Designing a minibinder for a Streptomyces nucleic acid-binding protein

The site on this Streptomyces nucleic acid-binding protein poses a problem of mixed chemistry. Its largely helical surface is rich in arginine and lysine, with acidic, polar and hydrophobic side chains set among them. A partner, here a 63-residue minibinder, has to cover that surface while compensating the polar groups it takes out of water.

Target sequence: MATTYDFPSDLLAGQEELHQVRAELTALLKRLPWSVEPLDGFSDDNGWRKVERPASPGWSADEQAEVEKLRQRERELAVFVSTHRYWSEITGADQVSARSELKRAHETPPAGTPPRDA

Starting binder: QYSPLEILRMMALKAKESGNVNLYFLFEDYYDRFKELEEEGFYNKFLEDILEEAIKIFDFFYN

Predicted complex (target, then binder):
Amino acid sequence: MATTYDFPSDLLAGQEELHQVRAELTALLKRLPWSVEPLDGFSDDNGWRKVERPASPGWSADEQAEVEKLRQRERELAVFVSTHRYWSEITGADQVSARSELKRAHETPPAGTPPRDA
Amino acid sequence: QYSPLEILRMMALKAKESGNVNLYFLFEDYYDRFKELEEEGFYNKFLEDILEEAIKIFDFFYN
Repeated sequence: MATTYDFPSDLLAGQEELHQVRAELTALLKRLPWSVEPLDGFSDDNGWRKVERPASPGWSADEQAEVEKLRQRERELAVFVSTHRYWSEITGADQVSARSELKRAHETPPAGTPPRDA
Repeated sequence: QYSPLEILRMMALKAKESGNVNLYFLFEDYYDRFKELEEEGFYNKFLEDILEEAIKIFDFFYN
């Protein structure tokens, strides 16, 4: 297992943007009402577990458009990464290992860390 | 009857069995993303749209 794959710069940048778009989309969804559609609230309390949701106004047209803009970019990046020609240039177990390393790339320190001395 | 996550997993496995690594990675990505959003507690048409997109892609290649 290689310690680092040499990803094409566009593949690495695409994966990094995908991670950022997904973080932005998740943060946006957390600020929006719990349902896209307008719905009445409800409360169900069975004595030791309580489920409550306030009435939801749904999402405005502007909110739906913003989510769709981010979702469209997410789709484009996910397809770009998954169908990149790099995957056809490596083989077998390296494909799976490299894919896993790429998905974790946002966790890798900047390239100022020296390689292992071996 | 299968849950959305089971459906996504089955599509990924079909792509893997077919030797299509690109589709395998794509459907695994759909599975992981759906699971992340579901775990955050989101319930909405957005999740349904994610599943429907994956189904359209699968249908194009396999049906």

All structures and binding changes here are computed by a predictive model, not measured. At the outset, the binder meets the target through its second and third helices and the loop between them. Each trial mutates the working design, meaning the best binder so far, and is judged against it.

1. When Glu53Leu is introduced, the complex is predicted to be weaker. Glu53, on the binder's third helix, forms salt bridges with target Arg71 and Arg75. Leucine still rests against Arg75 but cannot pair with its charge. Binder Asp49 picks up a salt bridge to Arg71, apparently without making good the loss.

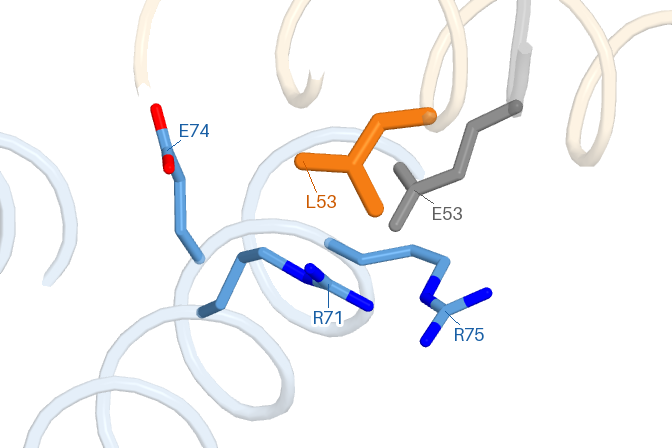
Glu53Leu beside target Arg71, Glu74 and Arg75, with the old side chain gray, the new one orange and target residues blue. Each close-up shows one of several predicted models, with close polar atoms joined by dashes; the text counts only contacts that most of the models share.

2. The computed verdict on Glu40Asp is that it makes little difference. Glu40, at the end of the binder's second helix, forms a salt bridge with target Lys30, whereas the shorter aspartate only grazes target Thr26 and Lys30. The bridge seems dispensable, at least while a negative charge stays nearby. The working design keeps Glu40.

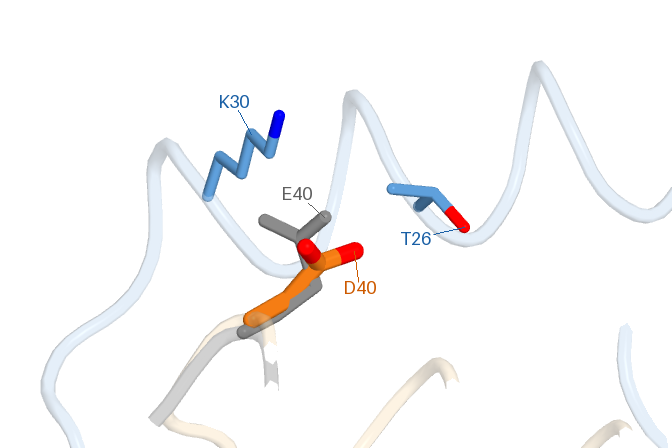
Glu40Asp with target Thr26 and Lys30.

3. The variant with Met11Phe and Glu40Ala is predicted to bind the target worse. Position 11, on the first helix, has no persistent target contact before or after. Alanine gives up the bridge to target Lys30, and binder Asn22 loses its hydrogen bond to the backbone of target Ser82. Either mutation could be responsible, and neither is kept.

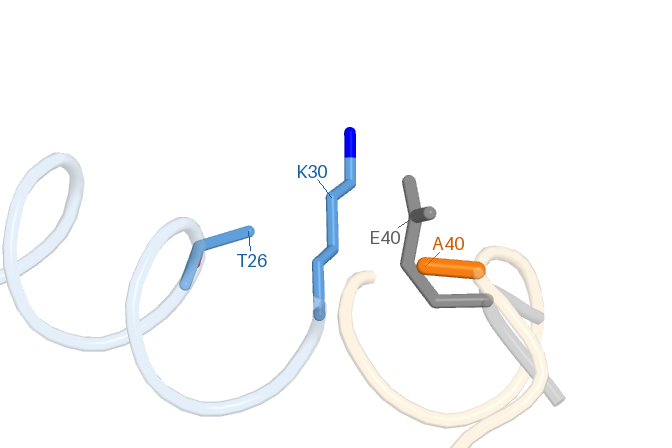
Glu40Ala with target Thr26 and Lys30.

4. If Asp29Leu goes ahead, the working design is expected to remain the better binder. This second-helix position trades a salt bridge with target Arg22 for packing on target Ala78. Binder Glu36 takes over the pairing with Arg22, and binder Asn22 shifts its hydrogen bond from target Ser82 to Arg99. The original charge pair seems worth more than this rearrangement.

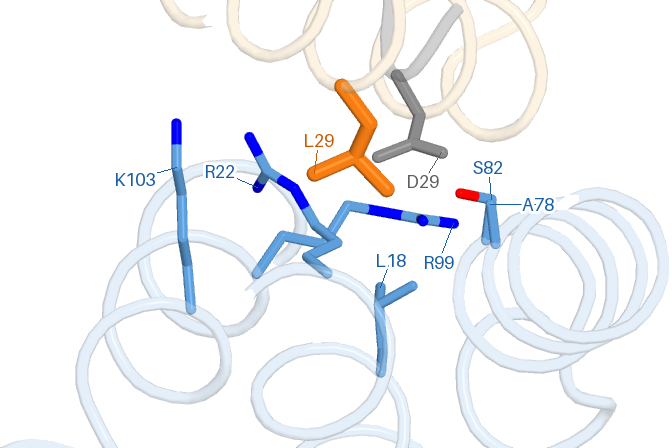
Asp29Leu among target residues including Arg22, Ala78, Ser82 and Arg99.

5. The Arg33Asn variant, set against the working design, is a weaker binder in the model. From the second helix, Arg33 lies along target Arg22 despite their like charges, hydrogen-bonds to that residue's backbone and to target Thr26, and forms a salt bridge with target Glu74. Asparagine only hydrogen-bonds to Glu74, probably being too short to span the network. New contacts elsewhere, with target Arg53 and Arg71, do not compensate.

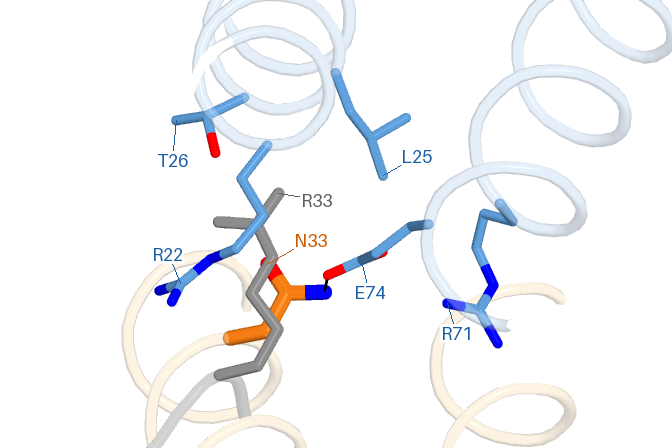
Arg33Asn with target Arg22, Leu25, Thr26, Arg71 and Glu74.

6. When Asn22Val and Glu40His are introduced together, the modelled complex is weaker. Valine, early in the second helix, preserves the packing on target Thr83 but cannot hydrogen-bond to the backbone of target Ser82. Histidine lies against target Thr26 and Lys30 without the salt bridge. Each mutation gives up a polar interaction, and their costs cannot be separated.

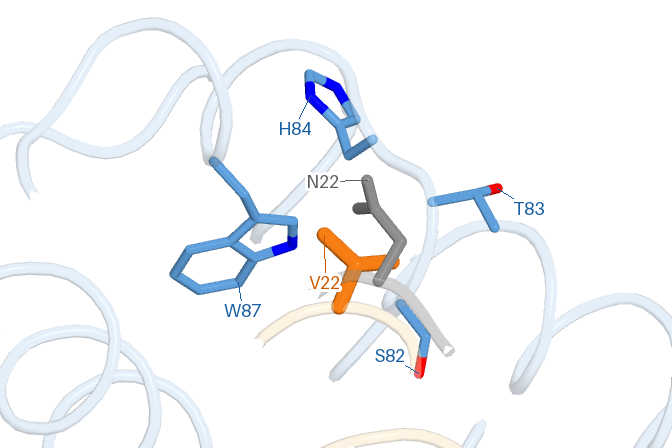
Asn22Val with target Ser82, Thr83, His84 and Trp87.

7. For Arg33Gln, the computed verdict is strongly detrimental. Glutamine lacks the charge and reach with which arginine engages target Arg22, Thr26 and Glu74. The model cannot place this binder reliably, however, so there are no contacts to explain why it fares worse than the asparagine variant.

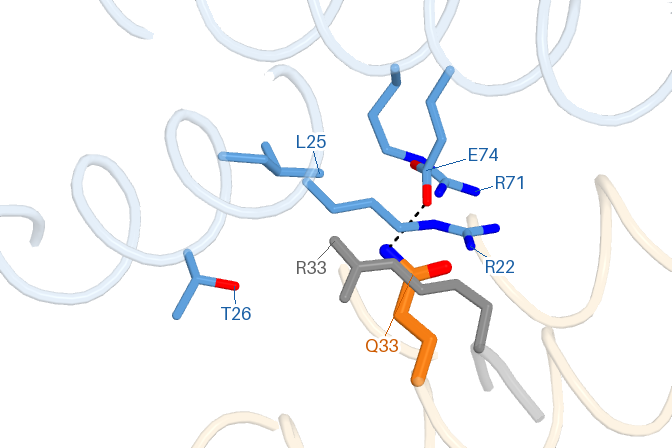
Arg33Gln with target Arg22, Leu25, Thr26, Arg71 and Glu74.

8. The variant with Asn22Gln and Arg33Asp is predicted to bind far worse. Again no trustworthy arrangement of the complex emerges. Putting an acid where arginine pairs with target Glu74 is a plausible cause, though lengthening the side chain that meets target Ser82 and Thr83 may contribute.

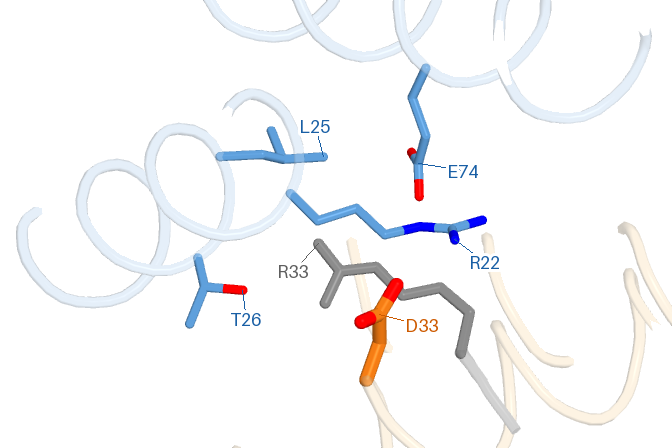
Arg33Asp with target Arg22, Leu25, Thr26 and Glu74.

9. If Lys45Glu goes ahead, the working design is predicted to be outperformed. Lys45, near the start of the binder's third helix, only brushes Val36 in a target loop, while glutamate settles against it. The charge reversal may also suit so basic a site. Although binder Val21 loses touch with target Gln95, and binder Asn22 its bond to target Ser82, Lys45Glu is carried forward.

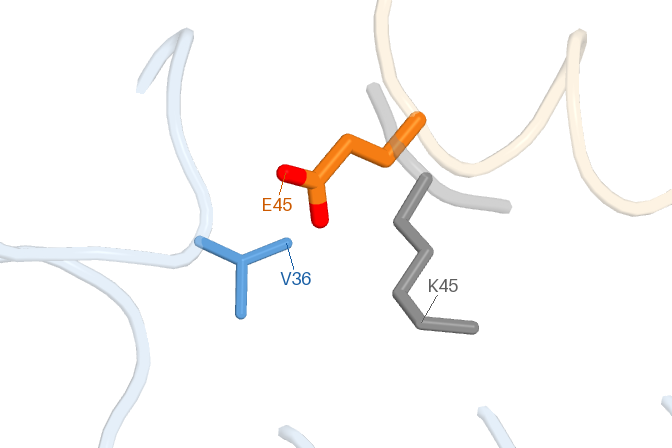
Lys45Glu beside target Val36.

10. Phe46Ala, set against the new working design, gives a weaker predicted binder. This third-helix phenylalanine nestles among target Leu25, Leu29, Val67 and Arg71, whereas alanine scarcely reaches Arg71. Uncovering that largely hydrophobic patch is the likely cost, and salt bridges to target Arg75 and Arg99 also disappear elsewhere.

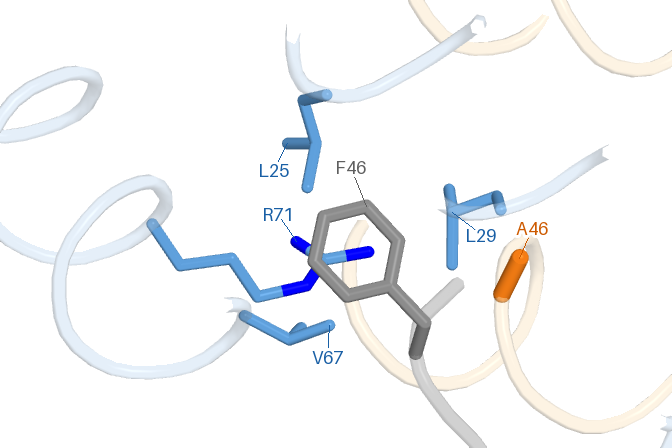
Phe46Ala with target Leu25, Leu29, Val67 and Arg71.

11. When Tyr30Arg is introduced, the complex is predicted to be much weaker. The second-helix tyrosine makes only glancing contact with target Arg71. Arginine gains a salt bridge to target Glu74 but sits close to the positive target Arg22, and binder Arg33 loses its own bridge to Glu74. The newcomer seems to compete with an established interaction while adding repulsion.

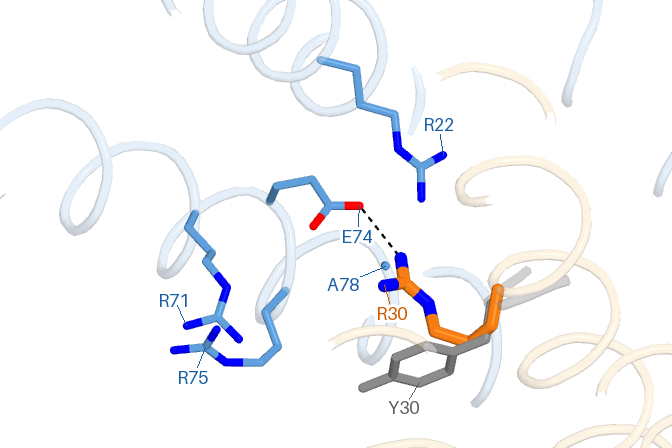
Tyr30Arg with target Arg22, Arg71, Glu74, Arg75 and Ala78.

12. The model's verdict on Arg33Glu is that it is severely detrimental. Arginine's network with target Arg22, Thr26 and Glu74 vanishes, leaving a carboxylate near the like-charged Glu74. The disturbance appears to spread along the helix, since binder Phe25 lets go of target Ser82 and Trp87. A basic site can still disfavor an acid locally.

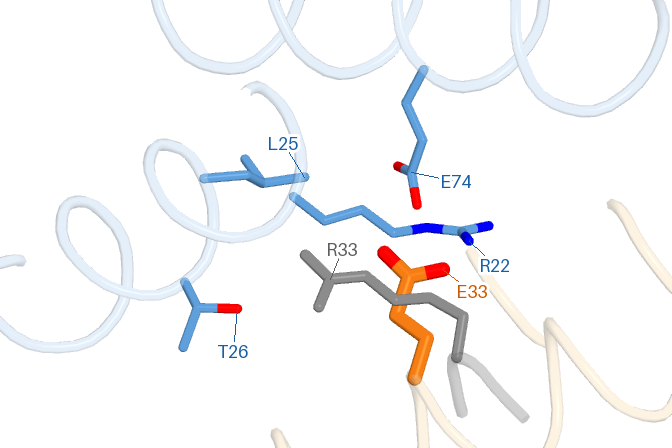
Arg33Glu with target Arg22, Leu25, Thr26 and Glu74.

13. The Ile50Tyr variant is predicted to bind the target better. From the third helix, isoleucine hardly reaches target Arg71. Tyrosine lies against target Arg71 and Glu74 and hydrogen-bonds to the latter, suggesting that a ring with a polar tip suits this charged pair. Binder Asn44 also gains a hydrogen bond to the backbone of target Trp34, and binder Phe46 meets target Trp59. Tyr50 joins Glu45 in the working design.

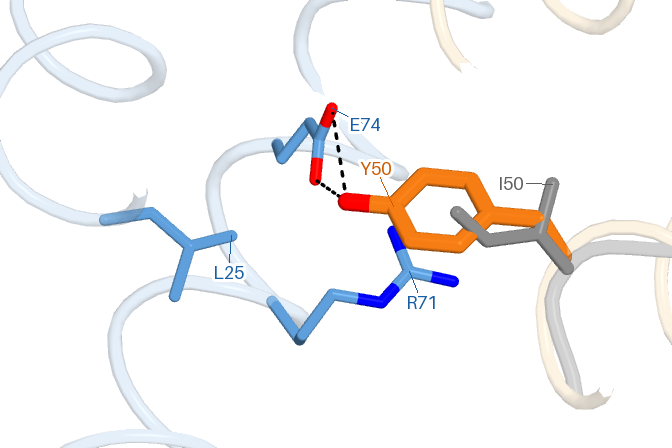
Ile50Tyr with target Leu25, Arg71 and Glu74.

14. If Phe25Gln is made, the working design is expected to stay ahead as a binder. Phe25, on the binder's second helix, fits among target Ser82, Trp87, Gln95 and Arg99. Glutamine retains only Trp87 and Arg99, and its amide is probably a poorer partner for the indole and the arginine's aliphatic stem.

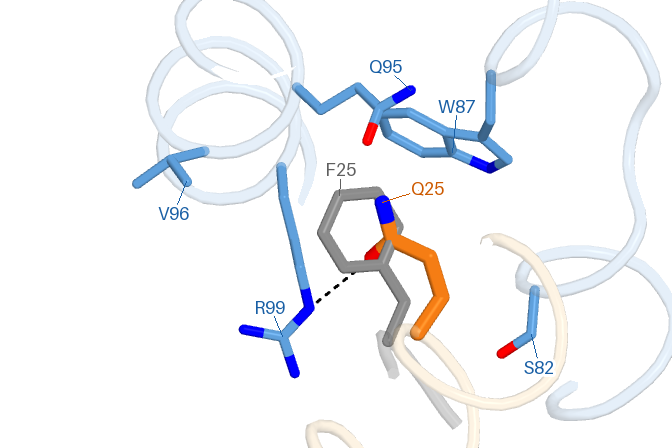
Phe25Gln with target Ser82, Trp87, Gln95, Val96 and Arg99.

15. The Tyr50Asp variant, compared with the working design, is a far weaker binder in the model. Aspartate forms salt bridges with target Arg71 and Arg75, but sacrifices the ring's packing and the hydrogen bond to target Glu74. Meanwhile binder Glu53 loses its bridge to Arg71, so the new pairing may partly just displace the old.

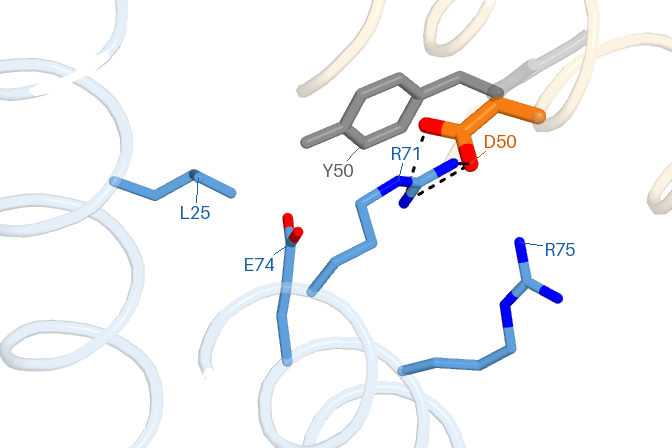
Tyr50Asp with target Leu25, Arg71, Glu74 and Arg75.

16. When Leu26Asp is introduced, the computed complex is much weaker. This second-helix leucine covers target Val79 and Ser82, while aspartate merely skims Ser82. Next door, binder Phe25 comes away from target Trp87 and Gln95. A carboxylate is costly to remove from water, which could explain the loosening of this whole patch.

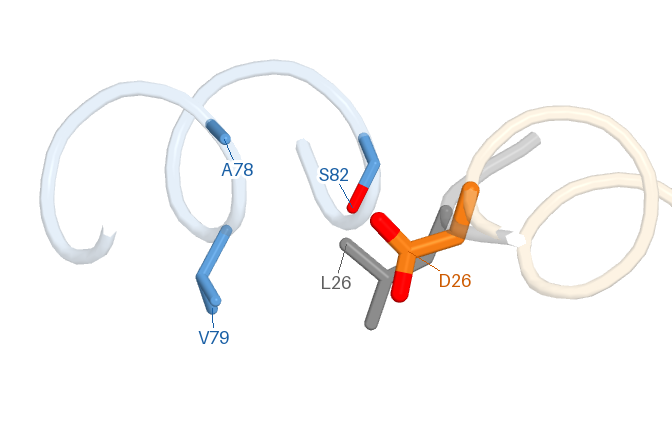
Leu26Asp with target Ala78, Val79 and Ser82.

17. For Phe25Arg, the predicted effect is highly detrimental. Arginine maintains packing with target Ser82, Trp87 and Arg99, and even hydrogen-bonds to target Gln95 and the Ser82 backbone. It also brings a positive charge beside Arg99, and repulsion and desolvation presumably outweigh the added bonds.

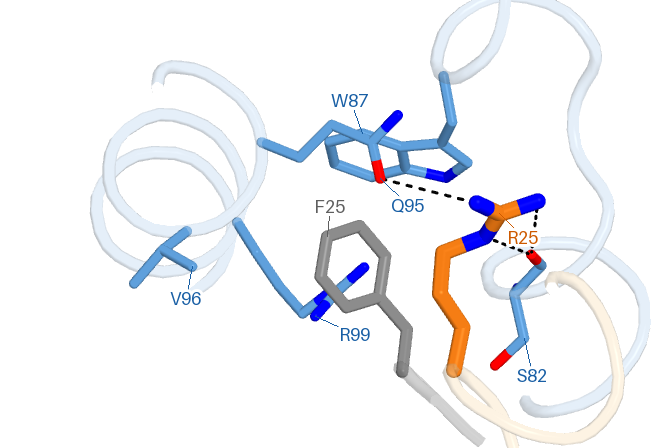
Phe25Arg with target Ser82, Trp87, Gln95, Val96 and Arg99.

18. The variant with Phe25Leu and Phe46Ile is predicted to bind the target better. The new leucine holds on to target Ser82, Trp87 and Arg99 but not Gln95. The isoleucine keeps target Leu29 while giving up target Leu25, Trp59, Val67 and Arg71. Both positions stay hydrophobic, but the contacts do not explain the gain, and neither mutation can be credited alone. Both enter the working design.

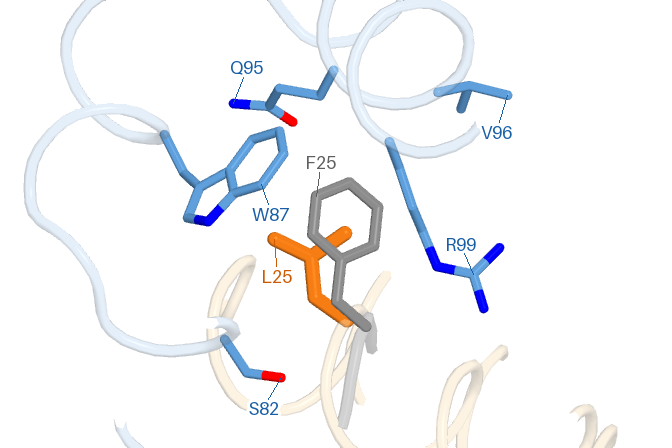
Phe25Leu with target Ser82, Trp87, Gln95, Val96 and Arg99.

19. If Val21Ile goes ahead, the working design is expected to be roughly matched. At the start of the second helix, either side chain leans on target Gln95, and the extra carbon finds no new partner. The binder keeps Val21.

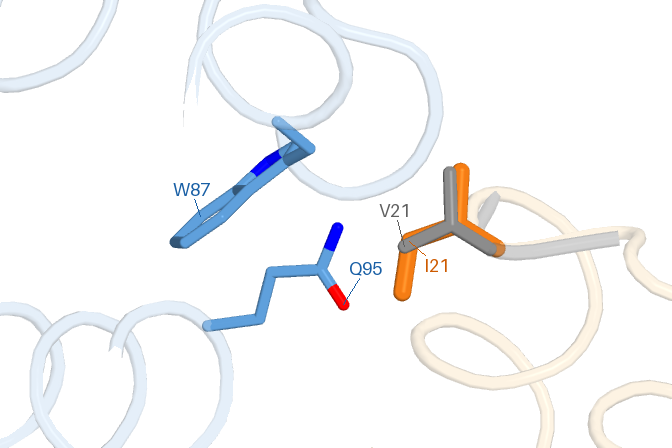
Val21Ile with target Trp87 and Gln95.

The best design overall comes from trial 18 and carries Phe25Leu, Lys45Glu, Phe46Ile and Ile50Tyr. It is predicted to bind far better than the starting binder, and its interface is modelled with confidence.

Final binder: QYSPLEILRMMALKAKESGNVNLYLLFEDYYDRFKELEEEGFYNEILEDYLEEAIKIFDFFYN

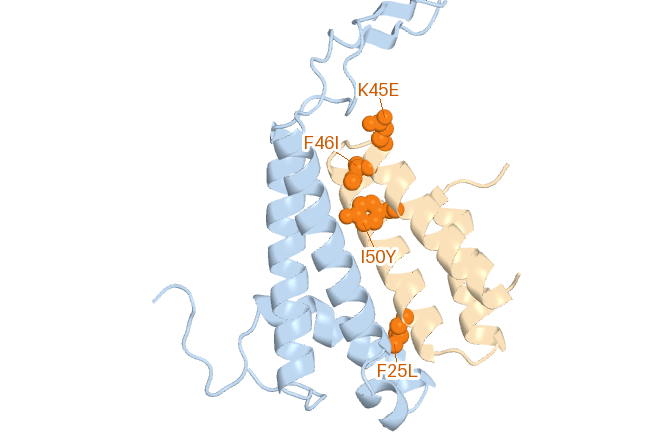
The whole final complex, with the target pale blue, the binder pale orange and side chains that differ from the start as orange spheres.

The predictions favor a binder with arginine at position 33, spanning target Arg22, Thr26 and Glu74; every amide or acid tried there fares worse. Around it they favor acids at binder positions 29, facing target Arg22, and 53, facing target Arg71 and Arg75. Position 40 accepts either acid near target Lys30, and position 45 prefers glutamate to lysine beside target Val36. Binder Asp32 pairs with target Arg99 and Lys103, though its contribution is untested.

For packing, the predictions favor hydrophobic side chains at binder position 25, against target Trp87, at 26, near target Ser82, and at 46, against target Leu29. These need not be aromatic, since leucine at 25 and isoleucine at 46 do well together, but alanine at 46 appears too small. Position 50 does best with tyrosine, which offers both a packing surface and a hydrogen bond to target Glu74.

They disfavor polar or charged replacements at binder positions 25 and 26, arginine at 30 and aspartate at 50. On this surface, a new salt bridge or hydrogen bond seems a poor bargain when it costs packing, crowds a like charge or takes a partner from a neighboring residue.